The starting design is a 70-residue minibinder whose two helices, joined by a loop, lie against a largely helical surface of an ORF6C domain-containing protein from Haemophilus paraphrohaemolyticus. All structures and verdicts here come from computation, and none has been checked by experiment.

Target: QALHDYWFKGKAERTINPEQQQAIQEAVVKAHHRTGMSYAEIYRQLKSLFKVGKYDQLKPSQFEDAIGFLTTLGNSYAPIDRMDNLELTEQEWLDWQNFYYAVTRFSESVETLMHALRPFRSHQQSSVEFNLDVVQRYIRTTNPAVRKINDRINHTNRRPLAIGHYNESATSVAVFK

Starting design: DDELEELLEFISKDFKELFKFAFRPESSYSRSSSKKGFSGFGGVPFSFRVLFLAVFRLFSSLFEPLLDLL

Computed backbone of the complex, before any changes:
Amino acid sequence: QALHDYWFKGKAERTINPEQQQAIQEAVVKAHHRTGMSYAEIYRQLKSLFKVGKYDQLKPSQFEDAIGFLTTLGNSYAPIDRMDNLELTEQEWLDWQNFYYAVTRFSESVETLMHALRPFRSHQQSSVEFNLDVVQRYIRTTNPAVRKINDRINHTNRRPLAIGHYNESATSVAVFK
Amino acid sequence: DDELEELLEFISKDFKELFKFAFRPESSYSRSSSKKGFSGFGGVPFSFRVLFLAVFRLFSSLFEPLLDLL
């Protein structure tokens, strides 16, 4: 009896529970009304982003990120970052700043690839272009946090990031092409 | 075609930099008994976590179309 409850509860915690499933469904409905996207398209993007075959296969650790994605889908609303309470070393902050740099270069490379592939348009290219747009939107909404990181470390080293080059257009590719 | 392979090589270099960074933060917190999805990155801003997932999804979607072309 106790072993069965332990094993069953452990298995149930591998995926989101019914309460979390309902919250995902409600977020999808709100995204549908906000964006005009069909429910099927919203679920397809959610499943693709989190690499699941169905939304109820999301893990509890993915739940908050899934809600955040659905909340910002199809618009420029940014997740609210709480910078004052972050507990990171200076090196960890520098590492995350370098991640942002790499993402901007990666998005530029993908955009160049998509332009080169445009004559061969396919359904898969439309999916890549949408995901690129999502990345570019999150680059824009992450930029304030990057600027705060730059302010903290530029005091002690010469940070070469041209943050101003990324602040208007979501990505450096759109501004500097 | 051959030019597509060169573009893929450029993209894979950029992805290697992303992979090195992304692999480090997750490996740092992968053995924690707590629910690391909320604070597992040591207080990393939420926007960075969402950006990371979006980038991973973008890269994954590139593989499928390019494999179909090849």
């Amino acid at each position: 009896q106790a072993l069965h409850d332990y094993w069953f509860k452990g298995k149930a915690e591998r995926t989101i529970n019914p309460e979390q499933q309902q919250a995902i469904q409600e977020a999808v409905v709100k995204a549908h009304h906000r964006t005009g996207m069909s429910y099927a398209e919203i679920y397809r993007q959610l499943k693709s982003l989190f690499k699941v075959g169905k939304y109820d296969q999301l893990k509890p650790s993915q739940f908050e990120d899934a809600i955040g994605f659905l909340t910002t889908l199809g618009n420029s609303y940014a997740p609210i970052d709480r910078m004052d309470n972050l507990e990171l070393t200076e090196q960890e902050w520098l590492d995350w700043q370098n991640f942002y740099y790499a993402v901007t270069r990666f998005s530029e490379s993908v955009e160049t690839l998509m332009h080169a592939l445009r004559p061969f348009r396919s359904h898969q290219q439309s999916s890549v272009e949408f995901n690129l747009d999502v990345v570019q939107r999150y680059i824009r909404t992450t930029n304030p946090a990057v600027r705060k990181i730059n302010d903290r470390i530029n005091h002690t080293n010469r940070r070469p990031l041209a943050i101003g080059h990324y602040n208007e257009s979501a990505t450096s590719v759109a501004v500097f092409k | 075609d051959d030019e597509l392979e060169e573009l893929l090589e450029f993209i894979s270099k950029d992805f290697k930099e992303l992979f090195k960074f992304a692999f480090r933060p997750e490996s740092s917190y992968s053995r924690s008994s707590s629910k690391k999805g909320f604070s597992g990155f040591g207080g990393v801003p939420f926007s960075f976590r969402v950006l990371f997932l979006a980038v991973f999804r973008l890269f994954s979607s590139l593989f499928e179309p390019l494999l179909d072309l090849l």

The binder's first helix lays L7, I11, L18 and F21 along a greasy stripe running from the target's L113 through F106 and F99 to W96. The second helix sets F48, L51, V55, L58 and L62 alongside, reaching the target's T142, Y138, V135 and V128. Each round edits the running best.

Problem: Round 1 makes F41A. The binder's F41 sits in the loop and rests on the target's W96. What happens when it loses its ring?

Solution: The edit is predicted to be tolerated, but without a gain the starting design stays. A41 makes no lasting contact, and the binder shifts, picking up a backbone hydrogen bond from its S47 to the target's T142. The ring appears dispensable.

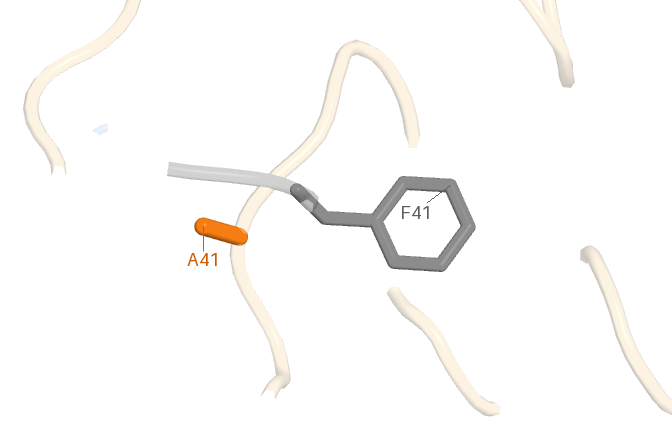
F41A with the old binder overlaid on the new pose, old side chain gray and new one orange; target residues, blue in these close-ups, are too distant to appear. Each close-up shows one of several predicted models, with close polar atoms joined by dashes; only those that persist from model to model count as bonds in the text.

Problem: Round 2 pairs P25V with S32K in the first helix. P25 touches the target's W96, while S32 has no regular partner. How does the pair fare?

Solution: It is computed to be favorable and becomes the running best. The pose adjusts, and V25 touches the target's D95 as well as W96. K32 reaches the target's L88, hydrogen-bonds to the backbone of E87 and forms a salt bridge with E92. Lysine suits this acidic patch, and removing proline may steady the helix, though either edit could be responsible.

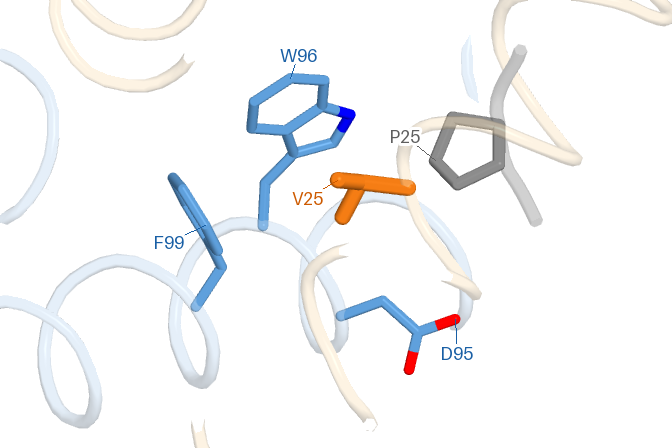
P25V beside the target's D95, W96 and F99.

Problem: Round 3 combines F48E and S61I in the second helix. F48 nestles among the target's W93, W96, T142, V146 and I149, while S61 touches V128 and hydrogen-bonds to N131. What follows?

Solution: The combination is predicted to be severely damaging and is dropped. No reliable binding arrangement emerges, so there are no new contacts to read. Burying a charge among hydrophobic residues could be costly, as could replacing a small hydrogen-bonding side chain with a bulkier, greasy one.

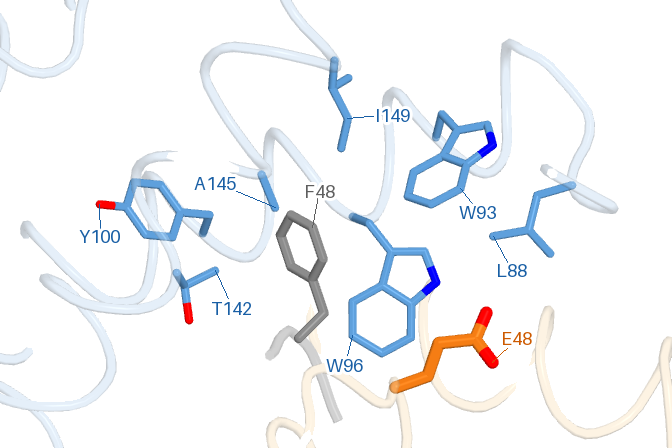
F48E overlaid on the earlier design's pose, near the target's W93, W96, T142 and I149.

Problem: Round 4 tries L18N and L66E. The binder's L18 lies against the target's F99, A102, V103 and F106, and L66 grazes L113. What do polar replacements do?

Solution: Both together are predicted to be tolerated, leaving the running best unchanged. N18 retains only A102, and E66 has no steady partner. Nearby, the binder's D14 trades its hydrogen bond to the target's S109 for a salt bridge with R105. The contacts do not clearly explain why losing so much packing costs so little.

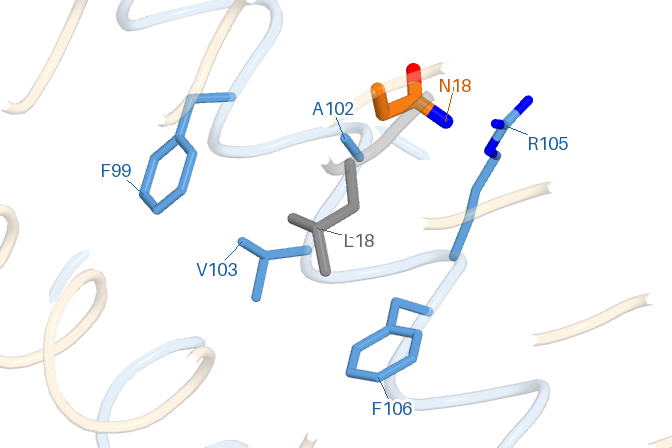
L18N with the target's F99, A102, V103, R105 and F106.

Problem: Round 5 makes I11Y, where the binder's isoleucine meets the target's S109 and L113. How does an aromatic ring compare?

Solution: The computed result is essentially unchanged, and isoleucine stays. Y11 touches only L113, which the binder's L7 now loses. The extra bulk seems to rearrange packing without adding to it.

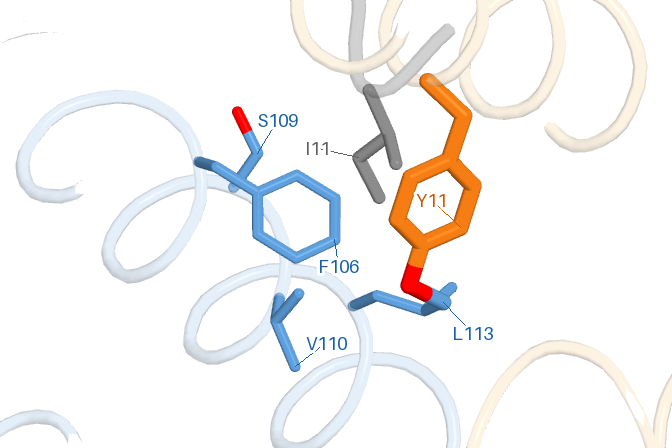
I11Y near the target's F106, S109, V110 and L113.

Problem: Round 6 makes D68E near the end of the second helix, where aspartate just brushes the target's Q124. Does a longer acid matter?

Solution: The edit is predicted to be advantageous and is kept. E68 also only brushes Q124, so its contacts offer little explanation. Glutamate generally suits helices better than aspartate, which may contribute.

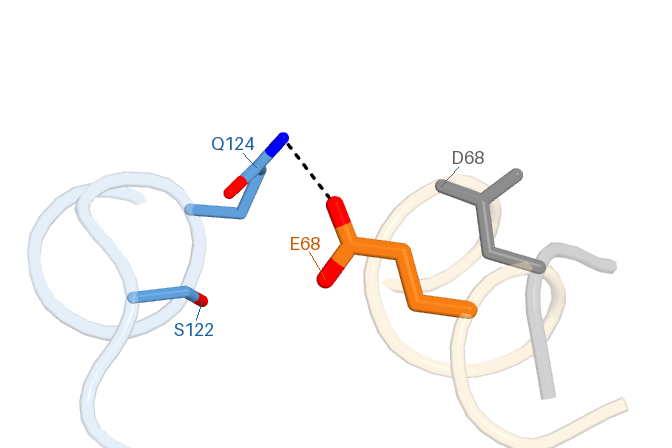
D68E near the target's S122 and Q124.

Problem: Round 7 brings S28N and L51F. The binder's S28 hydrogen-bonds to the target's E92, and L51 sits among the target's Y100, V103, Y138, I139 and T142. What comes of enlarging both?

Solution: This pair is computed to be favorable, giving a new running best. N28 rests against E92 and hydrogen-bonds to the target's D95, while the binder's R31 gains a salt bridge with E92. F51 gives up T142 but adds the target's F99. A ring plausibly fills this aromatic pocket better, although the polar contacts may share the credit.

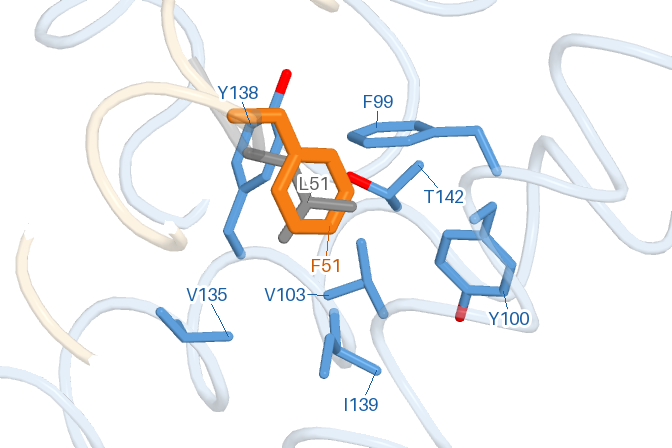
L51F among the target's F99, Y100, V103, Y138 and I139.

Problem: Round 8 couples F41R with L58G. The binder's F41 now skims the target's E64, I67 and R82, while L58 is surrounded by F106, V110, N131, L132 and V135. What is the effect?

Solution: The pair is computed to be unfavorable and is discarded. R41 touches E64, but G58 hardly reaches N131 and V135. The pose moves, and the binder's V55 loses the target's F106 and V135. Glycine probably empties a hydrophobic pocket and loosens the helix, though the arginine's role cannot be separated.

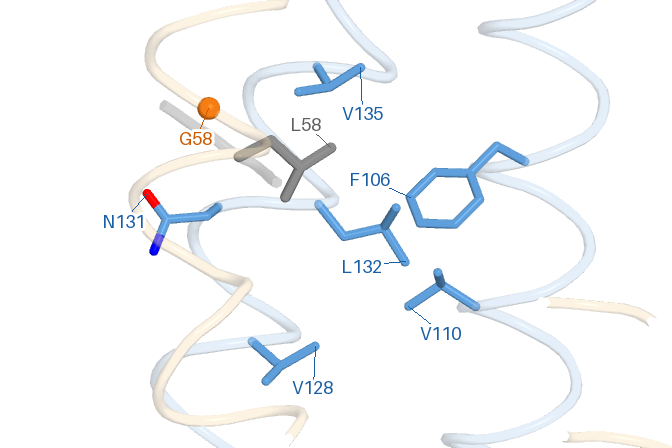
L58G facing the target's F106, V110, N131, L132 and V135.

Problem: Round 9 makes S61Q alone. The binder's serine touches the target's V128 and hydrogen-bonds to N131. How does a longer polar side chain do?

Solution: It is predicted to be strongly damaging, so serine remains. Q61 hydrogen-bonds to both S127 and N131, yet farther along the helix the binder's P65 and L69 lose the target's V128 and F120. The site may need a small residue to let the helix lie close. That would also fit round 3, whose result therefore cannot be pinned on F48E.

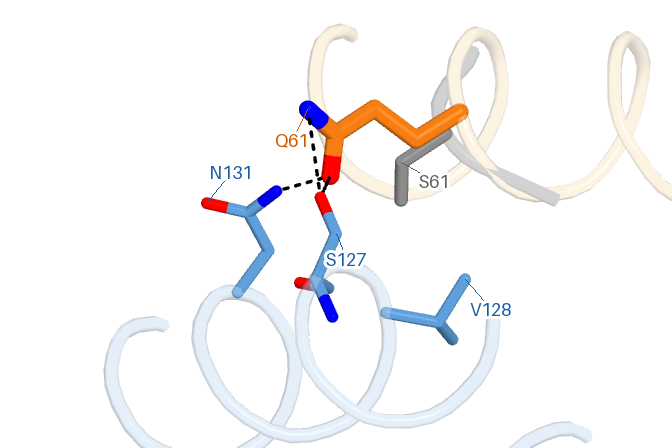
S61Q beside the target's S127, V128 and N131.

Problem: Round 10 applies L8T and I11V. The binder's L8 leans on the target's L113, and I11 meets F106, S109 and L113. What does trimming them do?

Solution: Together they are predicted to be advantageous, and both carry forward. T8 only grazes L113, but V11 keeps the old partners and adds the target's V110, while the binder's L4 gains A116. Smaller side chains may let the first helix settle more snugly.

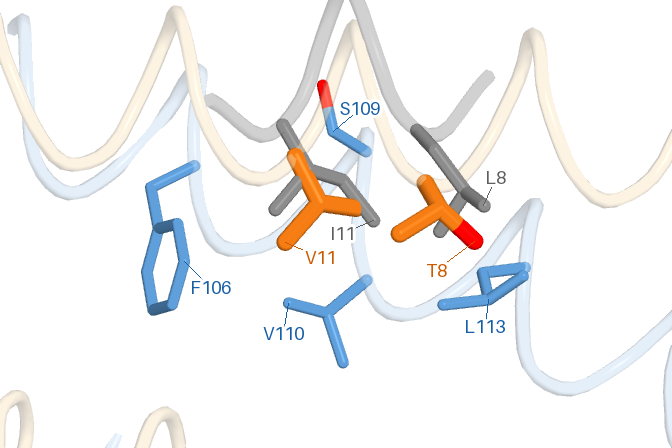
I11V and L8T with the target's F106, S109, V110 and L113.

Problem: Round 11 edits the loop with P45D and S47T. By now neither binder residue holds a steady target contact. Does changing them register?

Solution: The predicted effect is neutral, and neither is adopted. D45 stays unengaged. T47 and the binder's V44 reach the target's W96, but the binder's V50 and E68 lose interactions with D65 and Q124, respectively. Gains and losses may cancel.

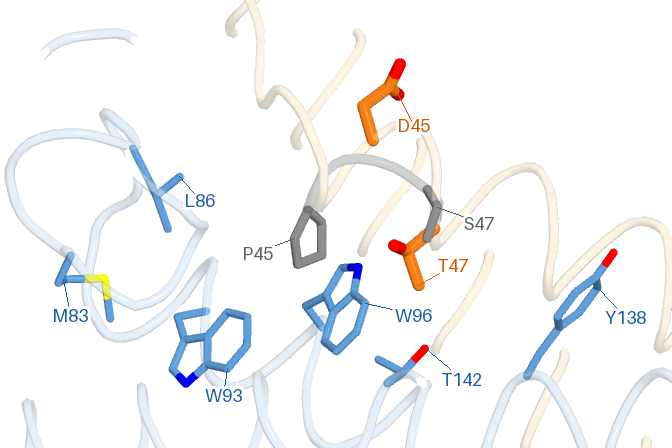
S47T and P45D near the target's M83, W93, W96 and T142.

Problem: Round 12 introduces F48V and F59I. The binder's F48 now rests on the target's F99, and F59 on F106. What happens when branched side chains replace the rings?

Solution: The exchange is computed to be unfavorable and is set aside. I59 still meets F106, but V48 loses F99 and scarcely reaches W96. The binder's V55 and L58 also shed contacts. Valine may be too short here, though F59I could contribute.

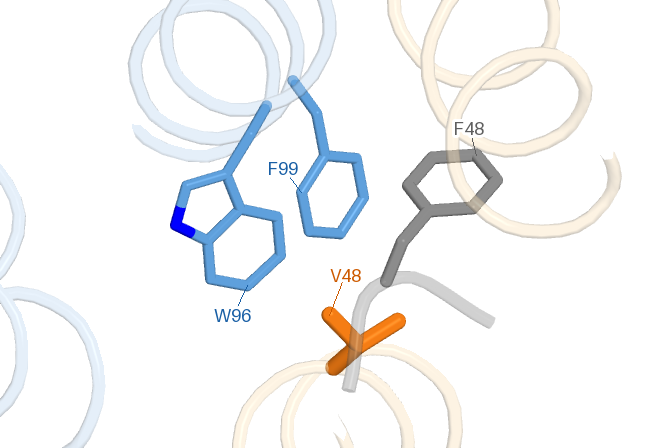
F48V near the target's W96 and F99.

Problem: Round 13 makes R57P and L58F. The binder's R57 touches the target's S48, hydrogen-bonds to its backbone and lies near the like-charged K51. L58 fills its pocket between the target's F106, V110 and V135. How do these edits fare?

Solution: They are predicted to be damaging, and the running best stands. P57 makes only glancing contact with S48 and N131, while F58 swaps V110 for S107, and the pose shifts. Proline may distort the helix, or the ring may overfill the pocket.

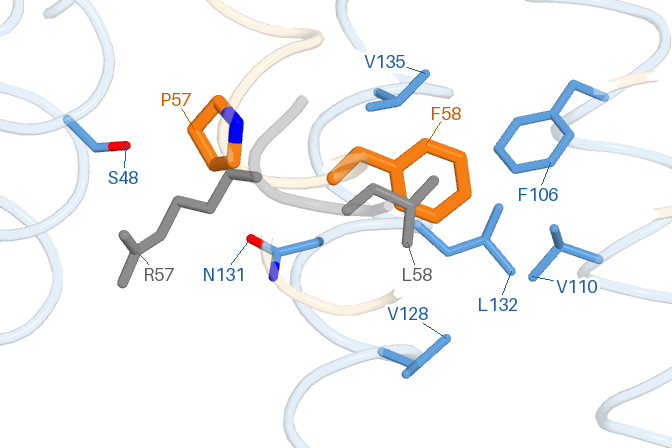
L58F and R57P with the target's S48, F106, V110, N131 and V135.

Problem: Round 14 makes R57E, at the binder arginine that contacts the target's S48 and sits near its K51. What does reversing the charge do?

Solution: Reversal is predicted to be tolerated without improvement, so arginine stays. E57 forms a salt bridge with K51 but no longer engages S48. The better charge pairing perhaps just repays that loss.

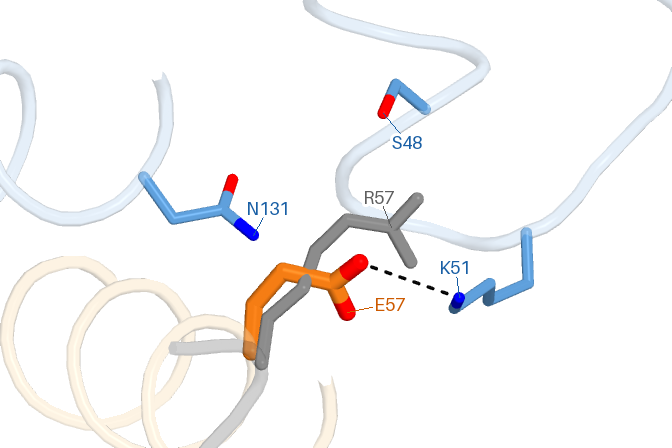
R57E with the target's S48, K51 and N131.

Problem: Round 15 tests F46K and V50S. The binder's F46 touches the target's P79 and R82, and V50 meets D65, F69 and Y138. How much does their hydrophobic character count?

Solution: The design is computed to do about as well as before, and the edits are not retained. K46 finds no consistent partner, and S50 keeps only Y138. The lost contacts appear to be peripheral.

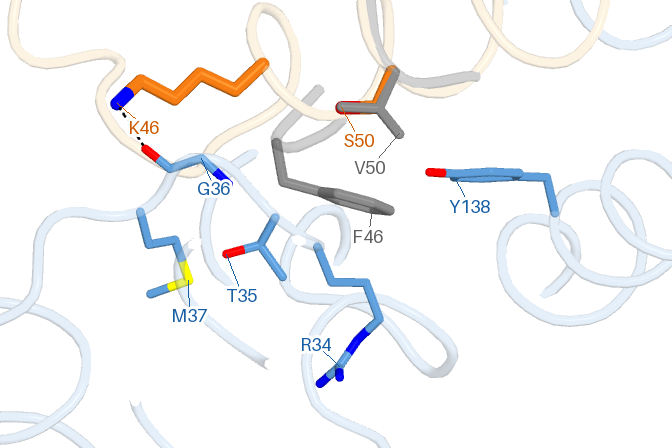
F46K and V50S, with the old binder overlaid on the new pose, near the target's R34, T35, M37 and Y138.

Problem: Round 16 makes F48H, where the binder's phenylalanine lies against the target's F99. How does a smaller, more polar ring compare?

Solution: Histidine is predicted to be advantageous and joins the running best. H48 keeps F99, while the binder's V25, V44 and P45 gain the target's F99, W96 and T142, respectively. A compact ring may preserve the contact that valine lost while making room for its neighbors.

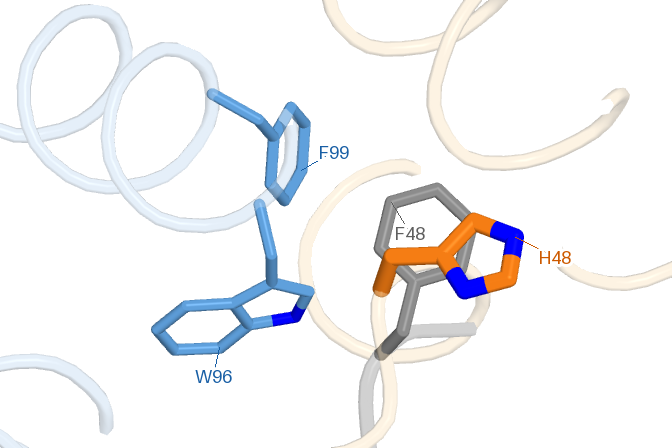
F48H beside the target's W96 and F99.

This last design is the overall best, with a confidently modelled interface predicted to be far better than the starting one. It carries L8T, I11V, P25V, S28N, S32K, F48H, L51F and D68E.

Final design: DDELEELTEFVSKDFKELFKFAFRVESNYSRKSSKKGFSGFGGVPFSHRVFFLAVFRLFSSLFEPLLELL

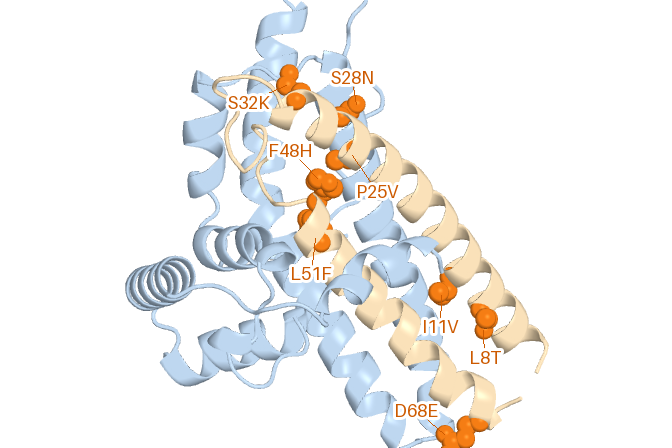
The final complex, with the target pale blue, the binder pale orange and side chains that differ from the start shown as orange spheres.

The predictions favor two helices fitted closely to the target's hydrophobic stripe. On the second helix, that means phenylalanine at binder position 51 among the target's F99, Y100 and Y138, leucine at 58 beside F106 and V135, and histidine at 48 against F99. Binder position 61 does best as serine, hydrogen-bonded to the target's N131. On the first helix, the preferred design has compact valines at 11 and 25, with asparagine at 28 and lysine at 32 facing the target's acidic E92 and D95. Glutamate is preferred to aspartate at binder position 68.

The loop appears forgiving, and charge reversal at binder position 57 brings no predicted gain. The clearest thing to avoid is a larger side chain at 61, even one that adds hydrogen bonds. On the less certain evidence of paired edits, the predictions also discourage glycine or phenylalanine at 58, proline at 57, and glutamate or valine at 48.